Side-chain changes in a nanobody against a plant leucine-rich repeat protein

The target was a leucine-rich repeat-containing N-terminal plant-type domain-containing protein from flowering plants, possibly just one domain of it. Its site was a group of loops mixing aromatic and aliphatic side chains with serines and glycines. All structures and binding effects here were predicted by computation, not measured in a laboratory.

Target sequence: MFLSVLYVVLTVTYSHTSADTYWFLRIKSKFVDTEGVLDSWSPGANICSWNGLKCSANFTQVVSLNLSGSGLAGSISPEVSHIISLQTLDLSSNFLIGTIPPELGQLENLKELHLYSNFISGKIPAEIGLFEELASS

Starting nanobody sequence: QVQLQESGGGLVQAGGSLRLSCAASGSLSSFAGVGWYRQAPGKEREFVAAIITGDLLLYADSVKGRFTISRDNAKNTVYLQMNSLKPEDTAVYYCAVILRENLDKMYWGQGTQVTVSS

This is the structural model for those sequences.
Amino acid sequence: MFLSVLYVVLTVTYSHTSADTYWFLRIKSKFVDTEGVLDSWSPGANICSWNGLKCSANFTQVVSLNLSGSGLAGSISPEVSHIISLQTLDLSSNFLIGTIPPELGQLENLKELHLYSNFISGKIPAEIGLFEELASS
Amino acid sequence: QVQLQESGGGLVQAGGSLRLSCAASGSLSSFAGVGWYRQAPGKEREFVAAIITGDLLLYADSVKGRFTISRDNAKNTVYLQMNSLKPEDTAVYYCAVILRENLDKMYWGQGTQVTVSS
Repeated sequence: MFLSVLYVVLTVTYSHTSADTYWFLRIKSKFVDTEGVLDSWSPGANICSWNGLKCSANFTQVVSLNLSGSGLAGSISPEVSHIISLQTLDLSSNFLIGTIPPELGQLENLKELHLYSNFISGKIPAEIGLFEELASS
Repeated sequence: QVQLQESGGGLVQAGGSLRLSCAASGSLSSFAGVGWYRQAPGKEREFVAAIITGDLLLYADSVKGRFTISRDNAKNTVYLQMNSLKPEDTAVYYCAVILRENLDKMYWGQGTQVTVSS
């Protein structure tokens, strides 16, 4: 009984911290961040304190990534699709290039996707469906 | 209001070069980003190159090594030097800007035609 409760807490905490931390650091690697807005994205900090991230009320899941107007260049990582809890992805008003990864269609909980005012190319992938706030630049 | 005027398009043979110009009505220092897009018939508009804050240069992979973006602040003009042109580069080329004062909106020129014959 006692060990079962401790195991569940450690498993949930470990899985959230290690898995999401790994994917977000790979996402960070695709950005060019000359203004340092992602400096808080470090393995030693609680992921729920990372700039632009918002967690669920119980702090077990990342539900929002908002880096709008952050001066980011580079490209949108397909690895964003691994953050399956994500409900909001807002990367609008940056200098992002490349295409919209079709892998974003794997985000089954995604409710808001904002990509307008960037240097993104190409059409909206069919895998994503319809989002009101998408903009091709 | 920002007004952008592209020029320098035309017909060129494969392997040739062109330089596009984008004259802006305002100071280039008021731009957070300025760049070039292109749109071929029946295709989506695609990013080509840009200069953004901090003088960072961005290029689409398809033009890297062949195209060079630059600017002349005294003339309020941005240039796209296009070398080693291919028929696939045939498109209308648009100048586009993002202002420092309003990052939520892009402004577009009217476009200039580039045609690369084989």

Numbering runs sequentially along each chain rather than following an antibody scheme. Every change was made in the nanobody, and each variant was compared with the baseline, the best design up to that point.

A50V+I52V+D104F against the target: strongly unfavorable in the prediction. In the baseline's CDR2, Ala50 lay against target Phe119, and Ile52 against both Phe95 and Phe119. Asp104 in CDR3 hydrogen-bonded to target Ser93 and touched Tyr116. A phenylalanine side chain cannot make that bond, but the variant could not be placed reliably, so its contacts were unknown.

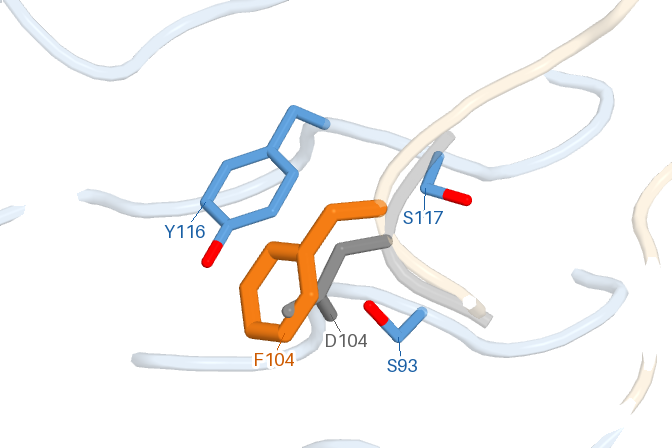
D104F near target Ser93, Tyr116 and Ser117, with the variant laid onto the earlier pose, the old side chain gray, the new one orange and target residues blue. Each close-up shows one of several predicted models, with close polar atoms joined by dashes; some don't hold up in repeat predictions, and the text doesn't count them.

Basically, L58M+D104N pushed predicted binding far downward. Leu58 in CDR2 had rested on a hydrophobic patch of target Ala73, Ile97 and Phe119. Methionine is more flexible than leucine, and asparagine keeps aspartate's shape without its charge. Both changes were modest, yet no dependable pose emerged to explain the loss.

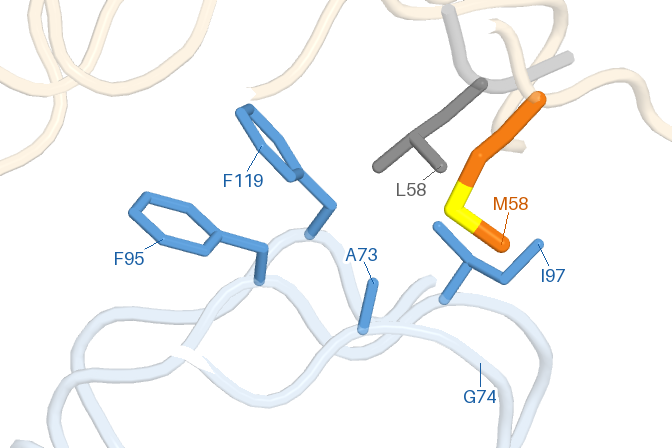
L58M near target Ala73, Phe95, Ile97 and Phe119.

According to the structural model, I52V+I98V+D104S decreased binding. Like Ile52, Ile98 in CDR3 had touched target Phe95 and Phe119. Each valine removed a carbon beside those rings, while serine shortened the polar side chain at 104. The binding arrangement was uncertain.

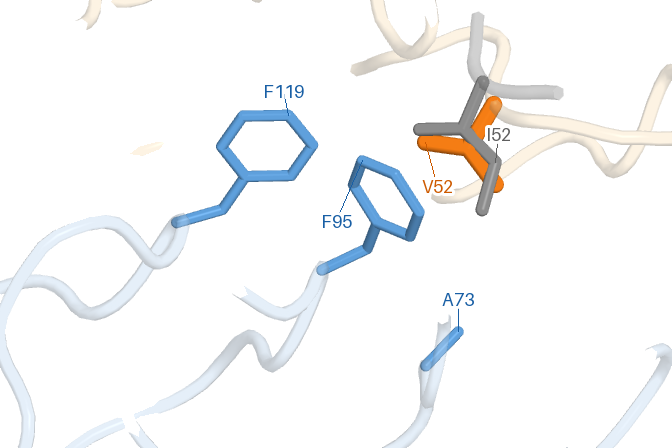
I52V near target Ala73, Phe95 and Phe119.

I98V+D104S made predicted binding much weaker, again without a trustworthy pose. This was the previous variant with Ile52 left intact, and it fared worse, so valine at 52 seemed unlikely to have caused the earlier loss. The effects of trimming the nanobody at 98 and at 104 remained entangled.

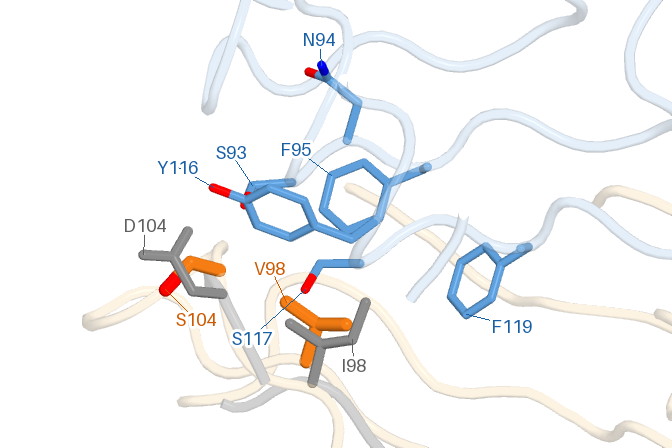
D104S+I98V near target Ser93, Phe95, Ser117 and Phe119.

For L58Y+I98L+K105H, computed binding was much lower. Tyrosine brought a large, polar-tipped ring to the hydrophobic patch, and leucine moved the branch point of a side chain that had met both target phenylalanines. Lys105 in CDR3 had only grazed target Ser117. Poorer hydrophobic fit was plausible, but the pose was too uncertain to confirm it.

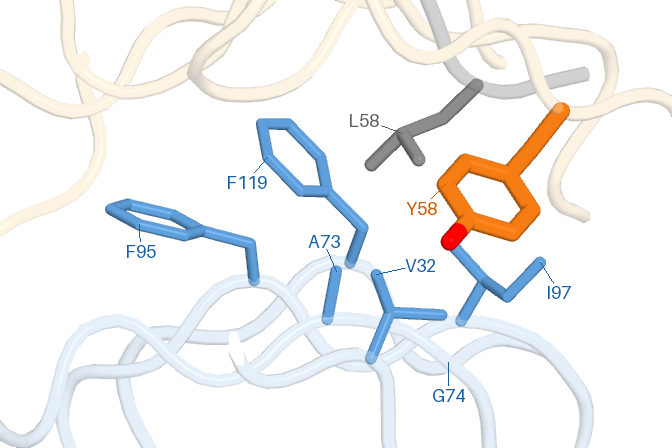
L58Y near target Ala73, Phe95, Ile97 and Phe119.

A32F+L103N+D104I against the target: predicted to be very unfavorable. Ala32 in CDR1 had touched target Phe95, and the backbone of Leu103 in CDR3 had hydrogen-bonded to target Ser93 and Ser117. The changes added bulk at 32 and swapped the polar and nonpolar character of 103 and 104. The model settled on no clear complex.

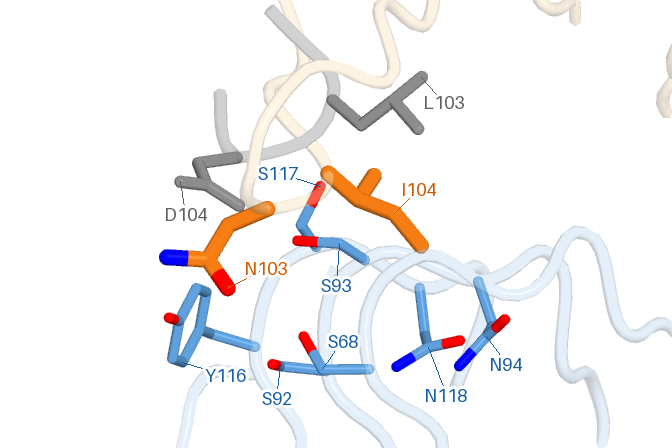
D104I+L103N near target Ser93, Tyr116 and Ser117, with the variant laid onto the earlier pose.

Basically, L103S+D104M+K105S pushed expected binding downward. This rewrote the CDR3 stretch facing target Ser93, Tyr116 and Ser117, removing both its charges and the aspartate's hydrogen-bonding group. Backbone bonds can survive a substitution if the loop keeps its shape, but the placement was too doubtful to tell.

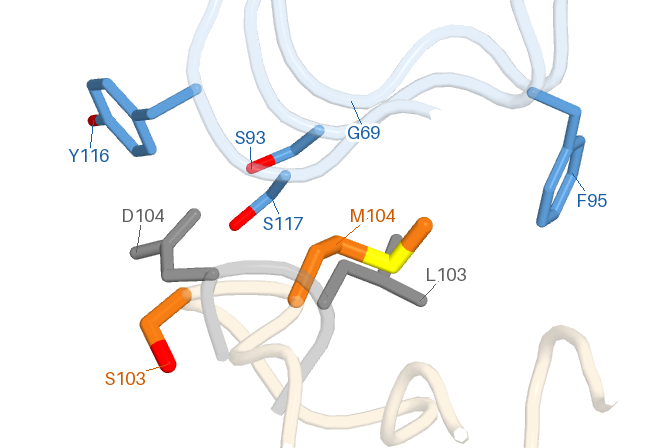
D104M+L103S near target Ser93, Tyr116 and Ser117.

In the structural model, L58V+M106L sharply decreased binding. Leu58 and the CDR3 residue Met106 had both contacted target Phe119. Their replacements were still hydrophobic but shorter, and may have lacked the reach, although no reliable pose was available to check.

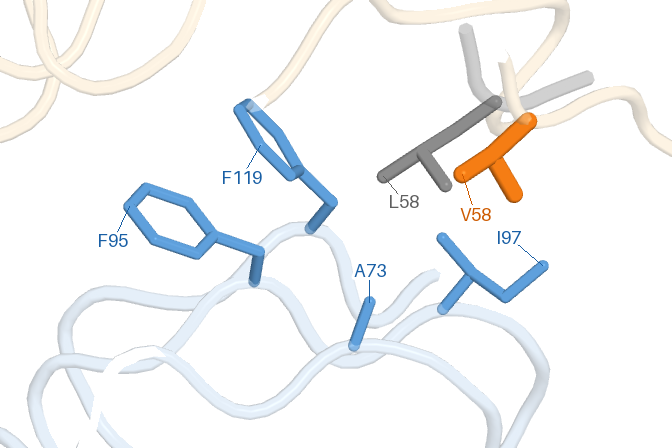
L58V near target Ala73, Ile97 and Phe119.

L58W+L103K made computed binding far weaker and left the pose unresolved. Tryptophan put the largest ring of all at the hydrophobic patch, while lysine brought a charge to the loop beside target Ser93. Smaller, larger and more flexible replacements for Leu58 had now all fared poorly, always alongside other changes.

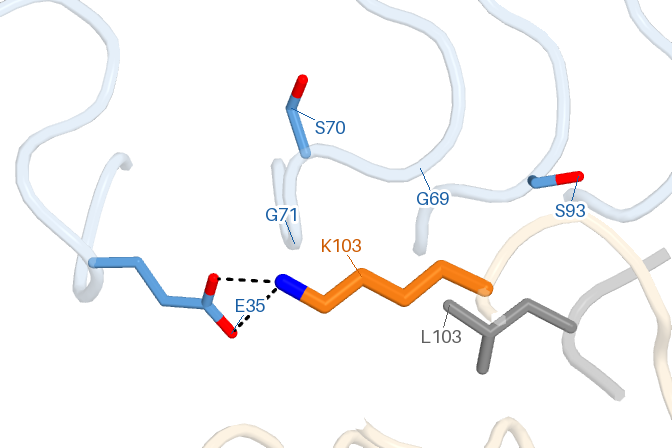
L103K near target Glu35, Gly69, Ser70 and Ser93.

For I52L+L103T+K105N, predicted binding was lower. Leucine altered the branching against target Phe95 and Phe119, and threonine and asparagine put small polar groups on the CDR3 stretch near target Ser117. Without a credible pose, the cause stayed open.

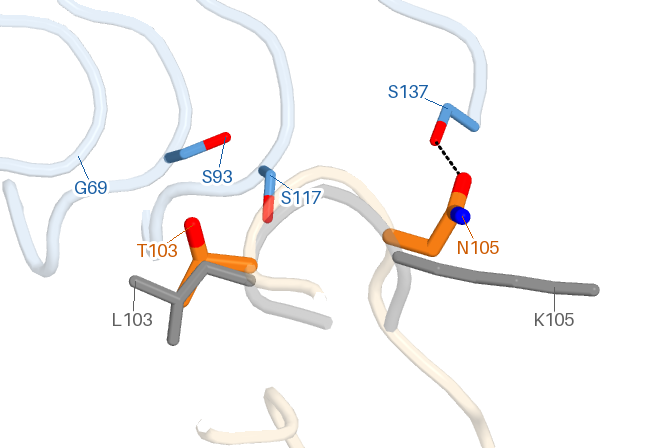
L103T+K105N near target Gly69, Ser93 and Ser117.

G33V+L103R against the target: markedly unfavorable by computation. Gly33 in CDR1 had only brushed target Phe95. Valine could have crowded that spot or restricted the backbone, and arginine replaced a hydrophobic side chain with a long, charged one. The model gave no firm placement to distinguish these possibilities.

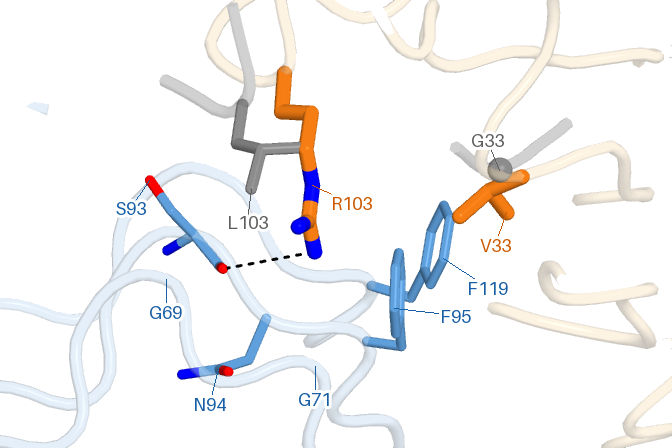
L103R+G33V near target Gly69, Ser93, Phe95 and Phe119.

Basically, I52F+D104G pushed modelled binding steeply downward. A rigid ring at 52 may have been too bulky beside target Phe95 and Phe119, while glycine removed the side chain bonded to target Ser93 and could have loosened CDR3. The pose was again indeterminate. With no variant yet carried forward, the starting design remained the baseline.

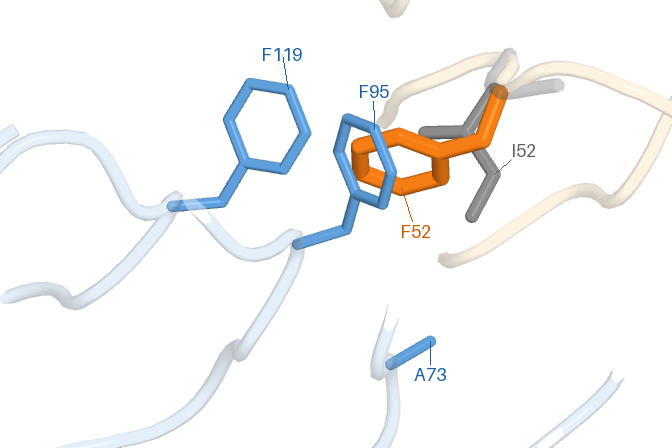
I52F near target Ala73, Phe95 and Phe119, with the variant laid onto the earlier pose.

According to the structural model, I52V+L103V left binding about the same. Val52 still reached both target phenylalanines. Val103 kept the backbone bonds to target Ser93 and Ser117 and also leaned on Ser93, and nanobody Thr53 gained contact with target Phe95. The smaller hydrophobic residues apparently preserved the fit, but the baseline stayed unchanged.

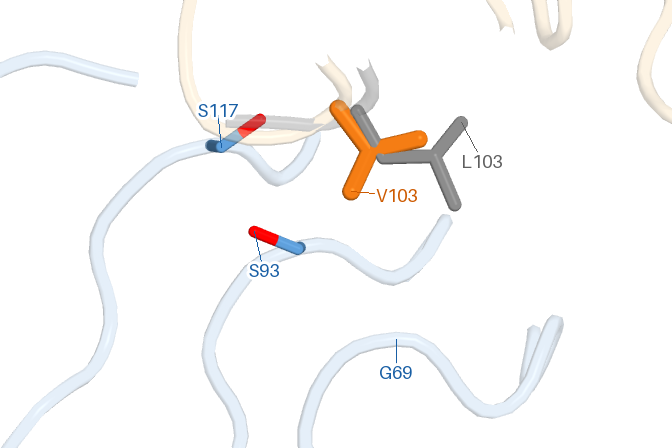
L103V near target Gly69, Ser93 and Ser117.

I52V+M106R made predicted binding much stronger and became the baseline. Val52 retained target Phe95 and Phe119, while residue 106 moved from target Phe119 to Ser117 and Ser137, a polar surface that plausibly suited arginine. Nanobody Leu56 gained contact with target Val32, and Leu103 with target Gly69 and Ser93. Nanobody Ala32 lost target Phe95, framework Glu44 lost target Lys123, and framework Tyr37 lost its bond to the target's Phe119 backbone. This suggested a slight reseating, though neither change was tested alone.

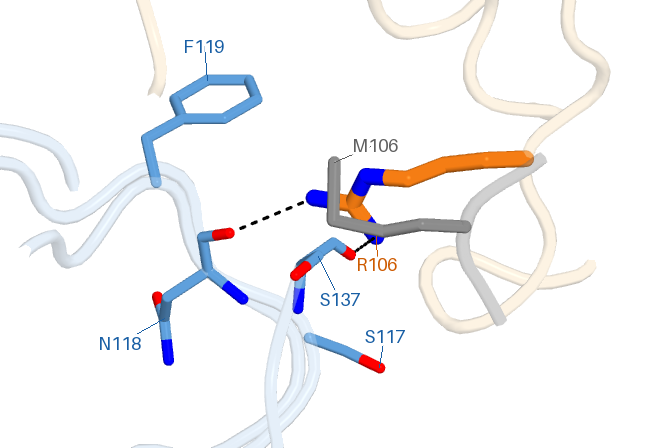
M106R near target Ser117, Asn118, Phe119 and Ser137.

For Y59L+D104Y, expected binding was far lower. CDR2 position 59 only skimmed target Ile97 with either residue. In the new baseline, Asp104 hydrogen-bonded to target Ser93 and Ser117. Tyr104 instead bonded to target Ser68 and lay against Ser93, with a backbone bond to Ser117. Nanobody Leu103 lost its contact with target Ser93, suggesting that the ring had displaced its neighbor.

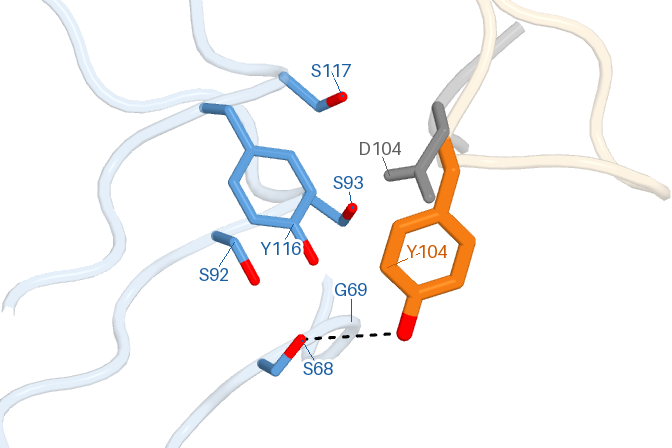
D104Y near target Ser68, Ser93 and Ser117.

I98L+D104I against the target: heavily unfavorable in the model. Leucine reshaped the contact with target Phe95 and Phe119, and isoleucine offered no hydrogen-bonding side chain to the target serines. Both changes had appeared separately in earlier losing variants, and once more no pose was secure.

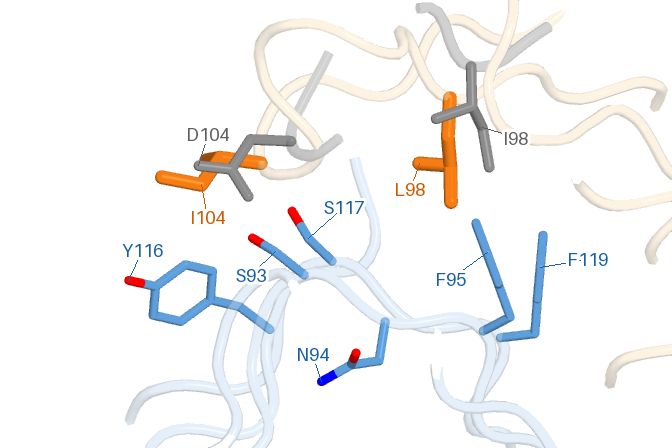
D104I+I98L near target Ser93, Phe95, Ser117 and Phe119.

Basically, D104P+R106E pushed predicted binding well downward. Pro104 touched target Tyr116 but made neither serine bond, consistent with its lack of a polar side chain or backbone NH. Glu106, shorter and opposite in charge to arginine, made only glancing contact with target Asn118 and Ser137. Nanobody Ile98 lost target Phe95, and Leu103 lost target Gly69 and Ser93, as though CDR3 had loosened.

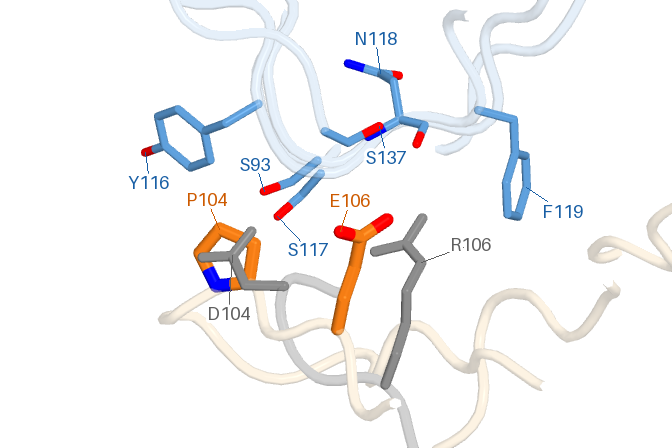
D104P+R106E near target Ser93, Tyr116, Ser117 and Ser137.

According to the structural model, G33A+T53L+D104S increased binding, and the variant became the baseline. Ala33 placed a methyl group on target Phe95, where glycine had made no steady contact. Thr53 in CDR2 had only brushed target Thr34, Glu35 and Phe95, whereas Leu53 settled against Glu35 and Phe95. Ser104 lost the bond to target Ser93 but held Ser117 through its backbone. Fuller coverage of Phe95 may have outweighed that loss, though the changes were not separated. D104S had also appeared in losing variants, so its effect could not be read from its partners' company.

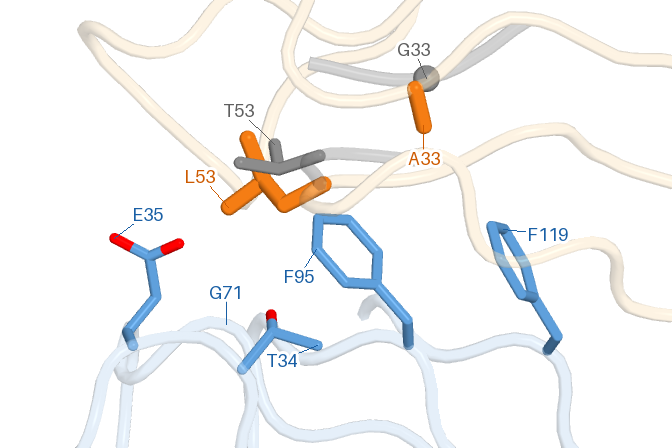
T53L+G33A near target Thr34, Glu35 and Phe95.

The best design overall carried G33A, I52V, T53L, D104S and M106R. It had a confidently modelled interface and far better predicted binding than the start.

Final nanobody sequence: QVQLQESGGGLVQAGGSLRLSCAASGSLSSFAAVGWYRQAPGKEREFVAAIVLGDLLLYADSVKGRFTISRDNAKNTVYLQMNSLKPEDTAVYYCAVILRENLSKRYWGQGTQVTVSS

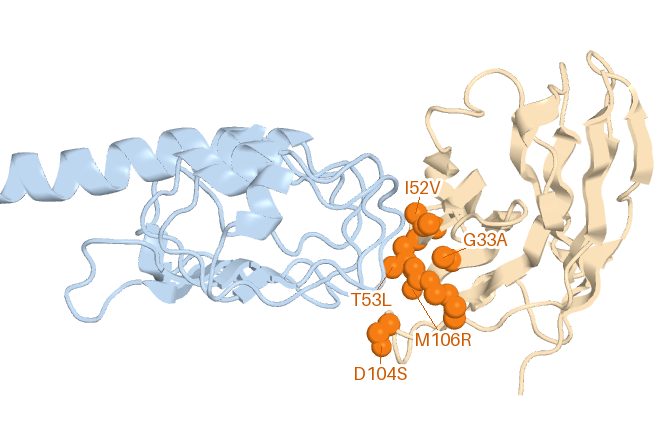
The final complex, with the target pale blue, the nanobody pale orange and side chains that differ from the start as orange spheres.

The predictions favored a closely fitted hydrophobic surface around target Phe95 and Phe119. Nanobody Val52 and Ile98 touched both rings, Ala33 and Leu53 covered Phe95, and Ala50 and framework Tyr37 and Phe47 met Phe119. Leu58 spanned target Ala73, Ile97 and Phe119, with Leu56 on target Val32.

At the polar edge, the predictions favored an aliphatic residue at nanobody 103, against target Gly69, Ser93 and Phe95, and a small polar one at 104 that allowed a hydrogen bond to target Ser117. They also favored arginine at 106, which finally lay along target Ser117 and bonded to the Asn118 backbone.

Predicted binding fell in variants that replaced nanobody Leu58 or Ile98, or that carried a ring at 52, a polar or charged residue at 103, a bulky hydrophobic residue, glycine or proline at 104, or glutamate at 106. These were choices to avoid, provisionally, since each came with other changes and most gave no reliable pose.